Mutating a minibinder against a bacterial DUF1579 domain-containing protein

Target sequence: MKYLTILVLILLTSIAYSAEESIQTPPCSGEEYNQFDFWVGEWEVFNPEGQKVGENKVEKILGGCSVQENWVGESGNIGHSFNIYDRTTASWHQTWVDNSGTLLKLNGALSHRSMILQGVTKGPKGPVLNQITWTPKEDGTVKQLWEVSVNKGGTWVTVFDGTYKKKQIEGE

Starting binder sequence: MSREGIEGFLKFLEDFADDVDDPEEKKRLRDFAADARELLDRMPLGDVTVDTLKKIFLRFAEKTHNPQAAALRFLAFLEKLQ

The site on the target combines strand residues, including V128, W146, V148 and V157 to F160, with loop residues such as N47, E49, S75, S100 and K125. The 82-residue binder meets it mainly through helix 3, helix 4 and the loop between them. Every structure and binding outcome here comes from computation rather than experiment. Each design mutates the running best, initially the starting binder, and is compared with it.

1. Problem: True or false: R59L with Q68Y is predicted to boost the binder's affinity for the target. Solution: False; predicted affinity stays about level, and neither mutation is kept. On helix 3, R59 forms a salt bridge with target E49 and rests against target N47, whereas leucine only grazes them. On helix 4, Y68 preserves the glutamine's hydrogen bond to target T121 and its contact with target W146, and also reaches target T102. A loss at one position may offset a gain at the other.

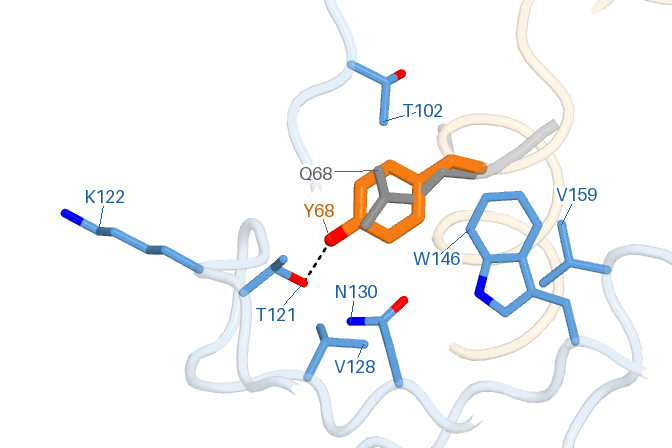
Q68Y near target T102, T121 and W146, with the old side chain gray, the new one orange and target residues blue. The close-ups each come from a single predicted structure, whose polar contacts are dashed; the description keeps to bonds found in a majority of the models.

2. Problem: Predict the consequence of K63I with A71R for target engagement. Solution: Probably far weaker engagement, so both are dropped. K63 on helix 3 only brushes target S75, while A71 on helix 4 sits against target V159. The mutant cannot be placed reliably on the target. A long, charged arginine plausibly has no room where alanine meets a hydrophobic strand residue, although K63I may share the blame.

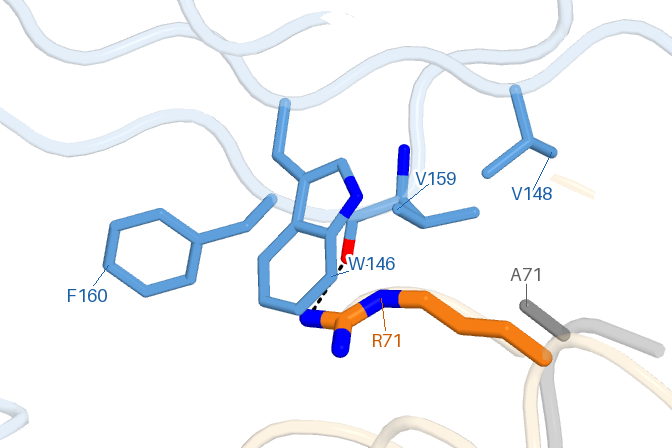
A71R beside target W146, V148, V159 and F160.

3. Problem: Would you be able to tell me whether K63E with L72F damages the interface? Solution: Yes, binding likely suffers, and the running best stands. Position 63 remains in marginal contact with target S75 despite its reversed charge. On helix 4, F72 keeps the leucine's contact with target V128 and extends to target G123 and P124, but binder N66 loses target S100. The bulky ring may nudge the binder out of place, though the charge reversal could also matter.

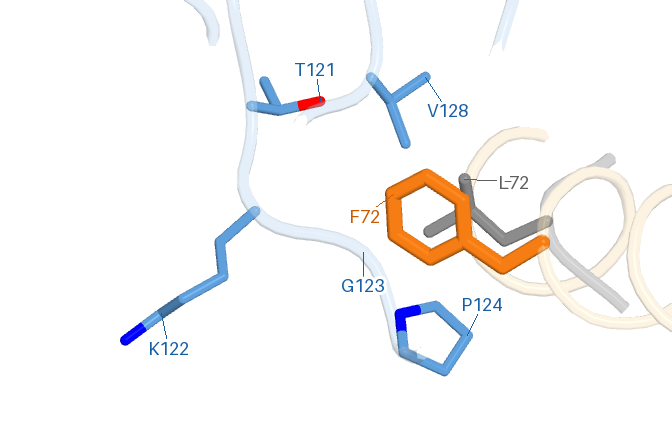
L72F beside target G123, P124 and V128.

4. Problem: True or false: R59A alone would raise predicted affinity. Solution: False; predicted affinity goes down, and arginine stays. Alanine makes no lasting contact with the target, giving up both the salt bridge to target E49 and the packing against target N47. This side of helix 3 seems to benefit from a side chain long enough to reach that target loop. In design 1, leucine's extra length or the accompanying tyrosine may have softened the loss.

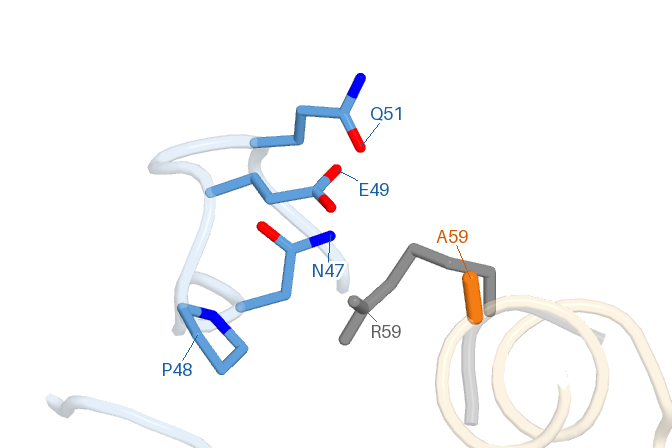
R59A near target N47, P48, E49 and Q51.

5. Problem: Predict the consequence of L72N for target engagement. Solution: Probably stronger engagement, and this becomes the running best. Leucine lies against target V128, while asparagine meets P124 in the neighboring target loop. Elsewhere, binder T64 and H65 gain backbone hydrogen bonds to target S75 and N77 respectively, and binder P67 meets target W146. Some contacts go, including the hydrogen bond from binder Q68 to target T121. A compact polar residue may suit this loop edge and let the binder's own loop settle more closely.

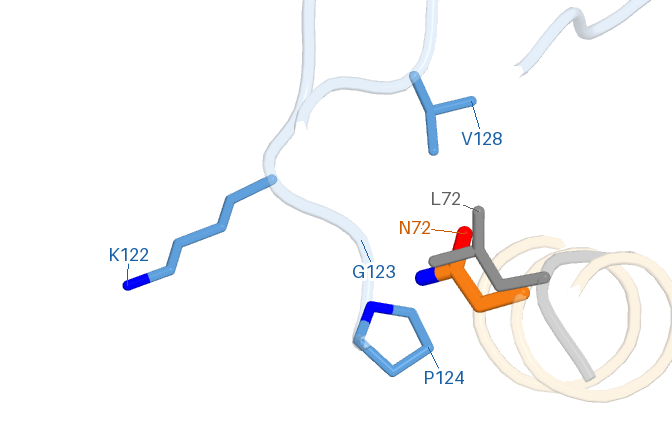
L72N near target G123, P124 and V128.

6. Problem: Can you tell me whether H65Q harms the interface? Solution: No, it likely benefits binding, and Q65 joins N72 in the running best. Position 65 lies in the loop between helices 3 and 4. Glutamine gives up the histidine's hydrogen bond to the backbone of target S75, but retains the contact with target G76 and the backbone hydrogen bond to target N77. It also makes a backbone hydrogen bond to target S100. A flexible polar side chain may position the main chain better than a rigid ring does.

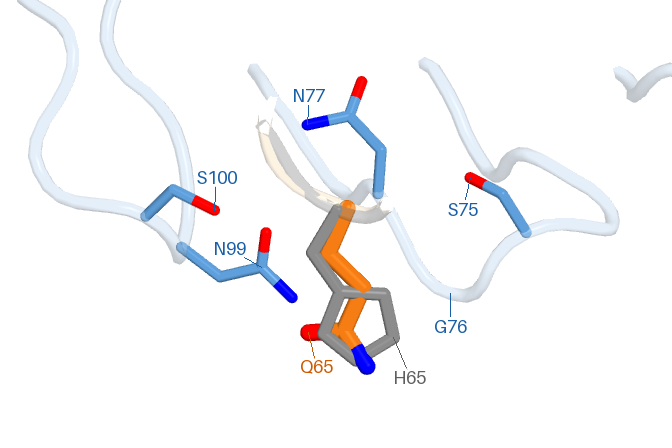
H65Q among target S75, G76, N77 and S100.

7. Problem: True or false: R28K is expected to increase affinity. Solution: False; expected affinity hardly moves, and arginine is retained. From helix 2, R28 leans on target S75 and hydrogen bonds to its backbone. Lysine keeps the positive charge but loses those contacts and just skims target E74. The arginine's hydrogen bond therefore seems dispensable, at least when another long, basic residue takes its place.

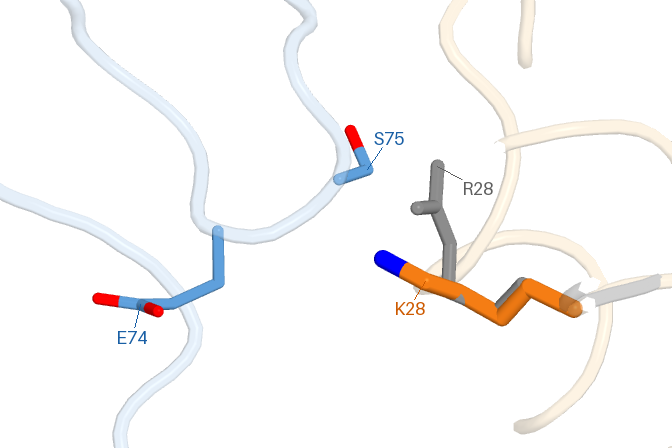
R28K near target E74 and S75.

8. Problem: Predict what N72V does to target engagement. Solution: Probably weaker engagement, so asparagine stays. Valine keeps the contact with target P124 and adds target V128, while binder Q68 regains its hydrogen bond to target T121. However, binder L75 loses its own contact with target V128. Valine's branching near the backbone fits helices poorly and may disturb this neighbor. Since leucine also trails asparagine, hydrophobic contact at position 72 appears to bring no advantage.

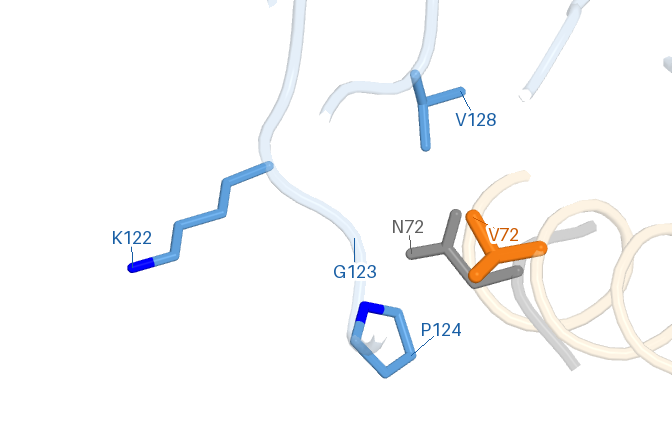
N72V near target P124 and V128.

9. Problem: Would you be able to say whether L58M with Q65G damages the interface? Solution: Yes, binding likely suffers badly, and both are discarded. On helix 3, L58 covers target T158, V159 and F160; methionine keeps only T158 of these and turns toward target P48. Glycine retains the backbone hydrogen bond to target N77 but loses target G76 and S100. Binder Q68 and L75 also shed contacts. Poorer strand coverage and a floppier loop are both plausible causes, and this pair cannot separate them.

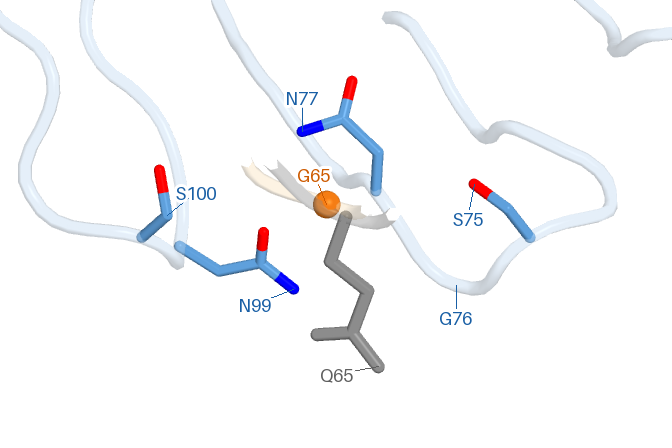
Q65G near target G76, N77 and S100.

10. Problem: True or false: N66I with P67V would improve predicted affinity. Solution: False; predicted affinity falls sharply, and neither is carried forward. N66 in the binder's loop touches target S100, and P67 at the start of helix 4 rests on target W146. No trustworthy binding arrangement emerges for the mutant. Asparagine often caps a helix and proline often begins one, so replacing both with branched hydrophobic residues may undo the turn that presents this region to the target.

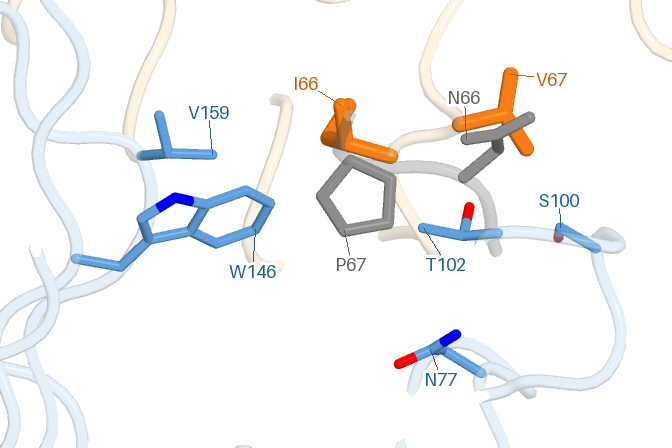
P67V and N66I laid onto the earlier design's pose, near target S100, T102 and W146.

11. Problem: Predict the consequence of F74H with L75D for target engagement. Solution: Probably much weaker engagement, leaving the running best unchanged. On helix 4, F74 lies against target V157, and L75 nestles among target V128, V148, V150 and V157. Histidine holds no stable contact, and aspartate keeps only V150. New hydrogen bonds from binder N66 to target T102 and binder N72 to target T121 do not compensate. The likely reason is that valines offer greasy surface but no partners for polar or charged groups.

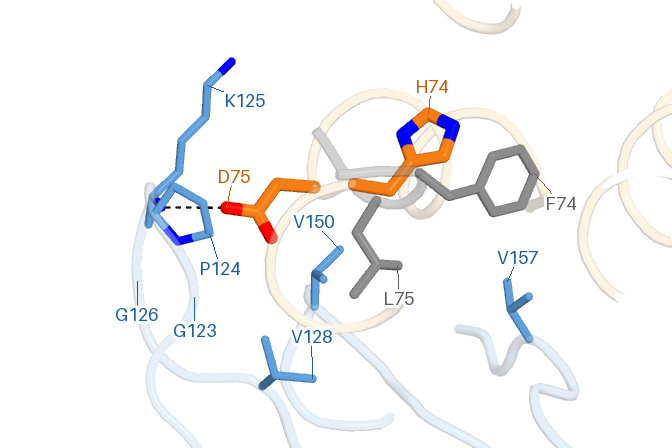
L75D and F74H near target V128, V150 and V157.

12. Problem: Can you tell me whether K54R with E62I hurts the interface? Solution: Yes, binding is likely far poorer, and both helix 3 mutations are set aside. K54 lightly touches target W156 and V157, while E62 hydrogen bonds to target N47 and lies against it and target V53. The mutant's placement is too uncertain to read contacts from. Isoleucine cannot supply the glutamate's hydrogen bond, which makes it a reasonable suspect, but the conservative-looking K54R is not cleared.

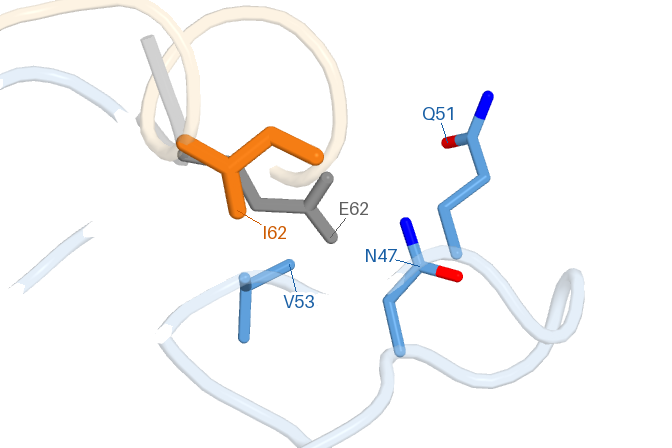
E62I near target N47, Q51 and V53.

13. Problem: True or false: K54T alone is predicted to boost affinity. Solution: False; computed affinity drops steeply, and lysine stays. Lysine's faint contact with target W156 and V157 becomes an equally faint one with target V157 and T158, which does little to explain so large an effect. Other residues shift: binder F57 moves from target V157 to V159, binder P67 loses target W146, and binder R28 loses target S75. Lysine may help set how helix 3 sits on the strand.

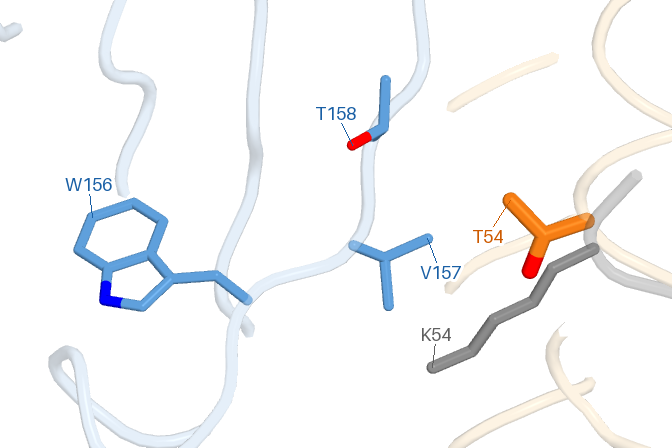
K54T beside target W156, V157 and T158.

14. Problem: Predict how L58V with Q68L affects target engagement. Solution: Probably stronger engagement, and both enter the running best. V58 stays on target T158 and V159 but no longer reaches target F160. L68 keeps the glutamine's contacts with target T102 and W146 and adds packing against target T121. The gain comes even though binder R59 loses its salt bridge to target E49. Leucine plausibly suits a surface of tryptophan ring and threonine methyl groups, but neither mutation is tested alone, so the credit belongs to the pair.

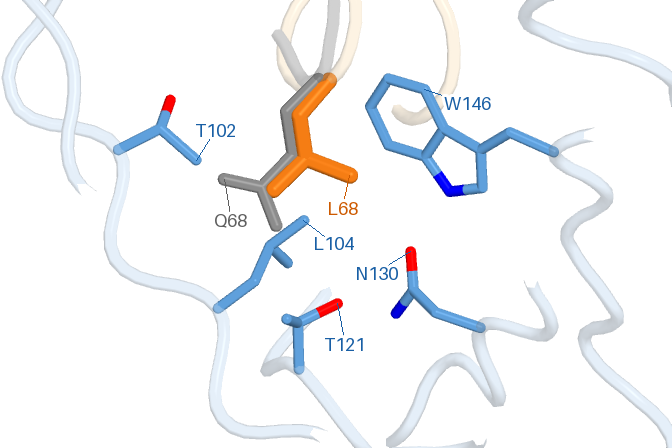
Q68L among target T102, L104, T121 and W146.

15. Problem: Would you be able to tell me whether D41S damages the interface? Solution: No, binding likely holds at about the same level, and the mutation is not adopted. Position 41 is on helix 2, and neither aspartate nor serine makes a persistent contact with the target. Removing a charge away from the interface apparently matters little here.

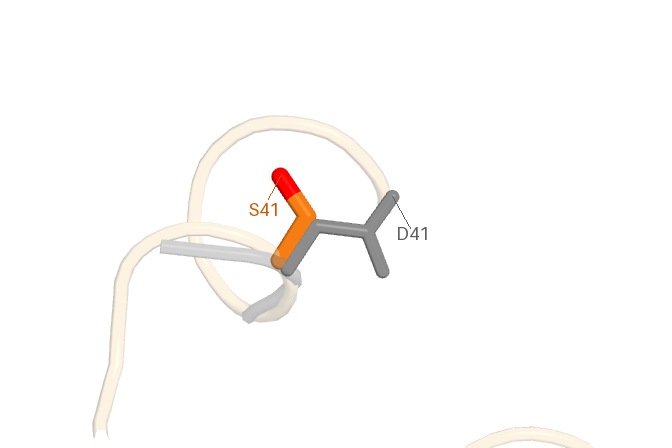
D41S, with no target residue near enough to draw.

16. Problem: True or false: E62D with N72R would strengthen predicted binding. Solution: False; predicted binding weakens greatly, and both are rejected. D62 loses the glutamate's hold on target N47 and V53, and R72 loses the asparagine's contact with target P124. The whole binder shifts, separating its V58, P67 and L68 from target V159, W146 and T102 respectively. Aspartate may be too short despite keeping the charge, and arginine may be too large for the loop edge; either could trigger the movement.

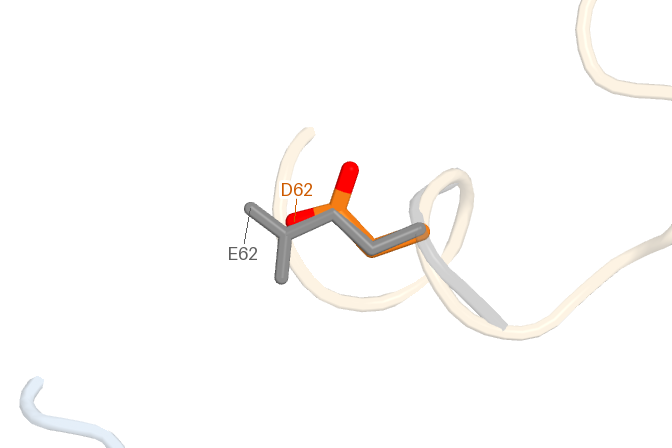
E62D with the old binder laid onto the new pose, and no target residue near enough to draw.

17. Problem: Predict the consequence of F57Y with F74W for target engagement. Solution: Probably far weaker engagement, so both phenylalanines remain. They meet target V157 from helices 3 and 4. W74 keeps that contact, but Y57 only grazes target T158 and V159. Binder V58 comes off the strand, and binder K54 loses a hydrogen bond that it makes to the backbone of target W156 in the running best. The salt bridge from binder R59 to target E49 returns without rescuing the design. Larger aromatic groups may lever helix 3 away.

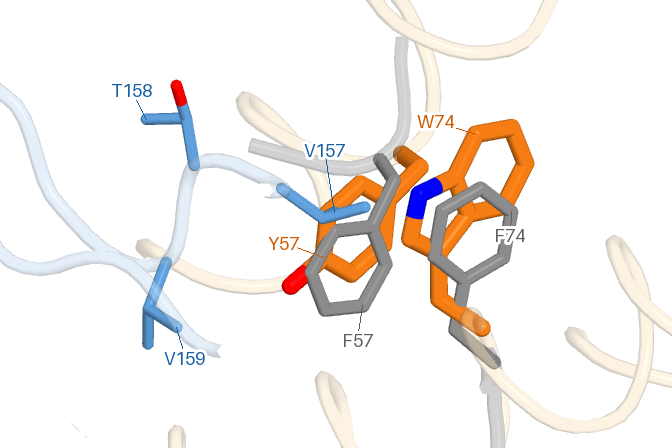
F57Y and F74W beside target V157, T158 and V159.

18. Problem: Can you say whether F57E with N72D harms the interface? Solution: Yes, binding likely suffers severely, and neither is kept. E57 abandons target V157 and just brushes target T158, while D72 loses target P124 and finds no steady partner. The binder shifts, its V58 leaves target V159, and its E62 ends up near the like-charged target E49. Glutamate is a poor substitute for a ring against valine, and aspartate may match asparagine's size while bringing an unwelcome charge. Their separate effects remain unknown.

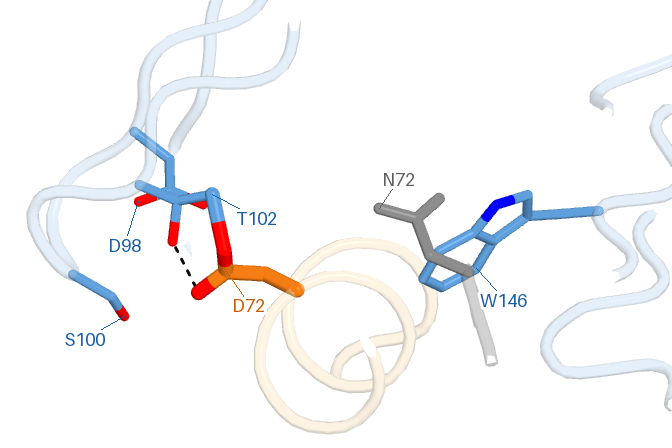
N72D with the old binder laid onto the new pose, near target D98, S100, T102 and W146.

The overall best is design 14, which carries L58V, H65Q, Q68L and L72N. It is predicted to bind far better than the starting binder, and its interface is modelled with confidence.

Final binder sequence: MSREGIEGFLKFLEDFADDVDDPEEKKRLRDFAADARELLDRMPLGDVTVDTLKKIFVRFAEKTQNPLAAANRFLAFLEKLQ

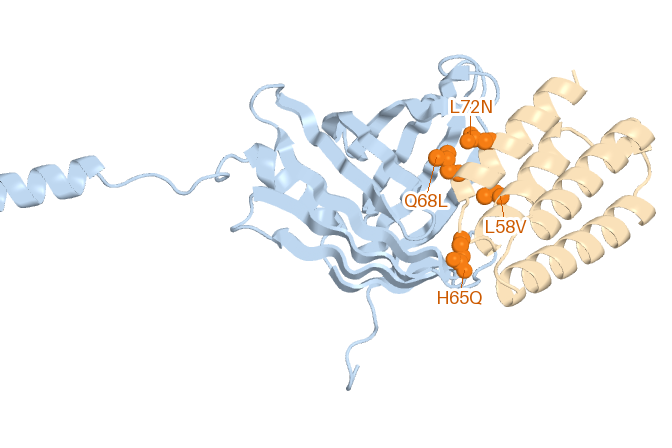
The whole final complex, with the target pale blue, the binder pale orange and the side chains that differ from the start as orange spheres.

The predictions favor a closely fitted hydrophobic center. Binder F57 and F74 meet target V157, binder V58 and A71 meet target V159, and binder L75 sits among the target's valines. Binder P67 and L68 cover target W146.

Around that center, they favor neutral polar residues: glutamine at binder position 65, where the loop's backbone bonds to the target, and asparagine at 72 beside target P124. They also favor retaining binder K54 by target W156, binder E62 and R59 by target N47, and binder N66 by target S100. Binder E79 pairs with target K125 but is untested, while binder positions 28 and 41 tolerate the substitutions tried.

The predictions argue against threonine at binder position 54, alanine at 59, and leucine or valine at 72. With less certainty, because the mutations come in pairs, they discourage charge or extra bulk in the hydrophobic center, shortening E62, placing a large or charged residue at 72, and remodelling the turn at N66 and P67.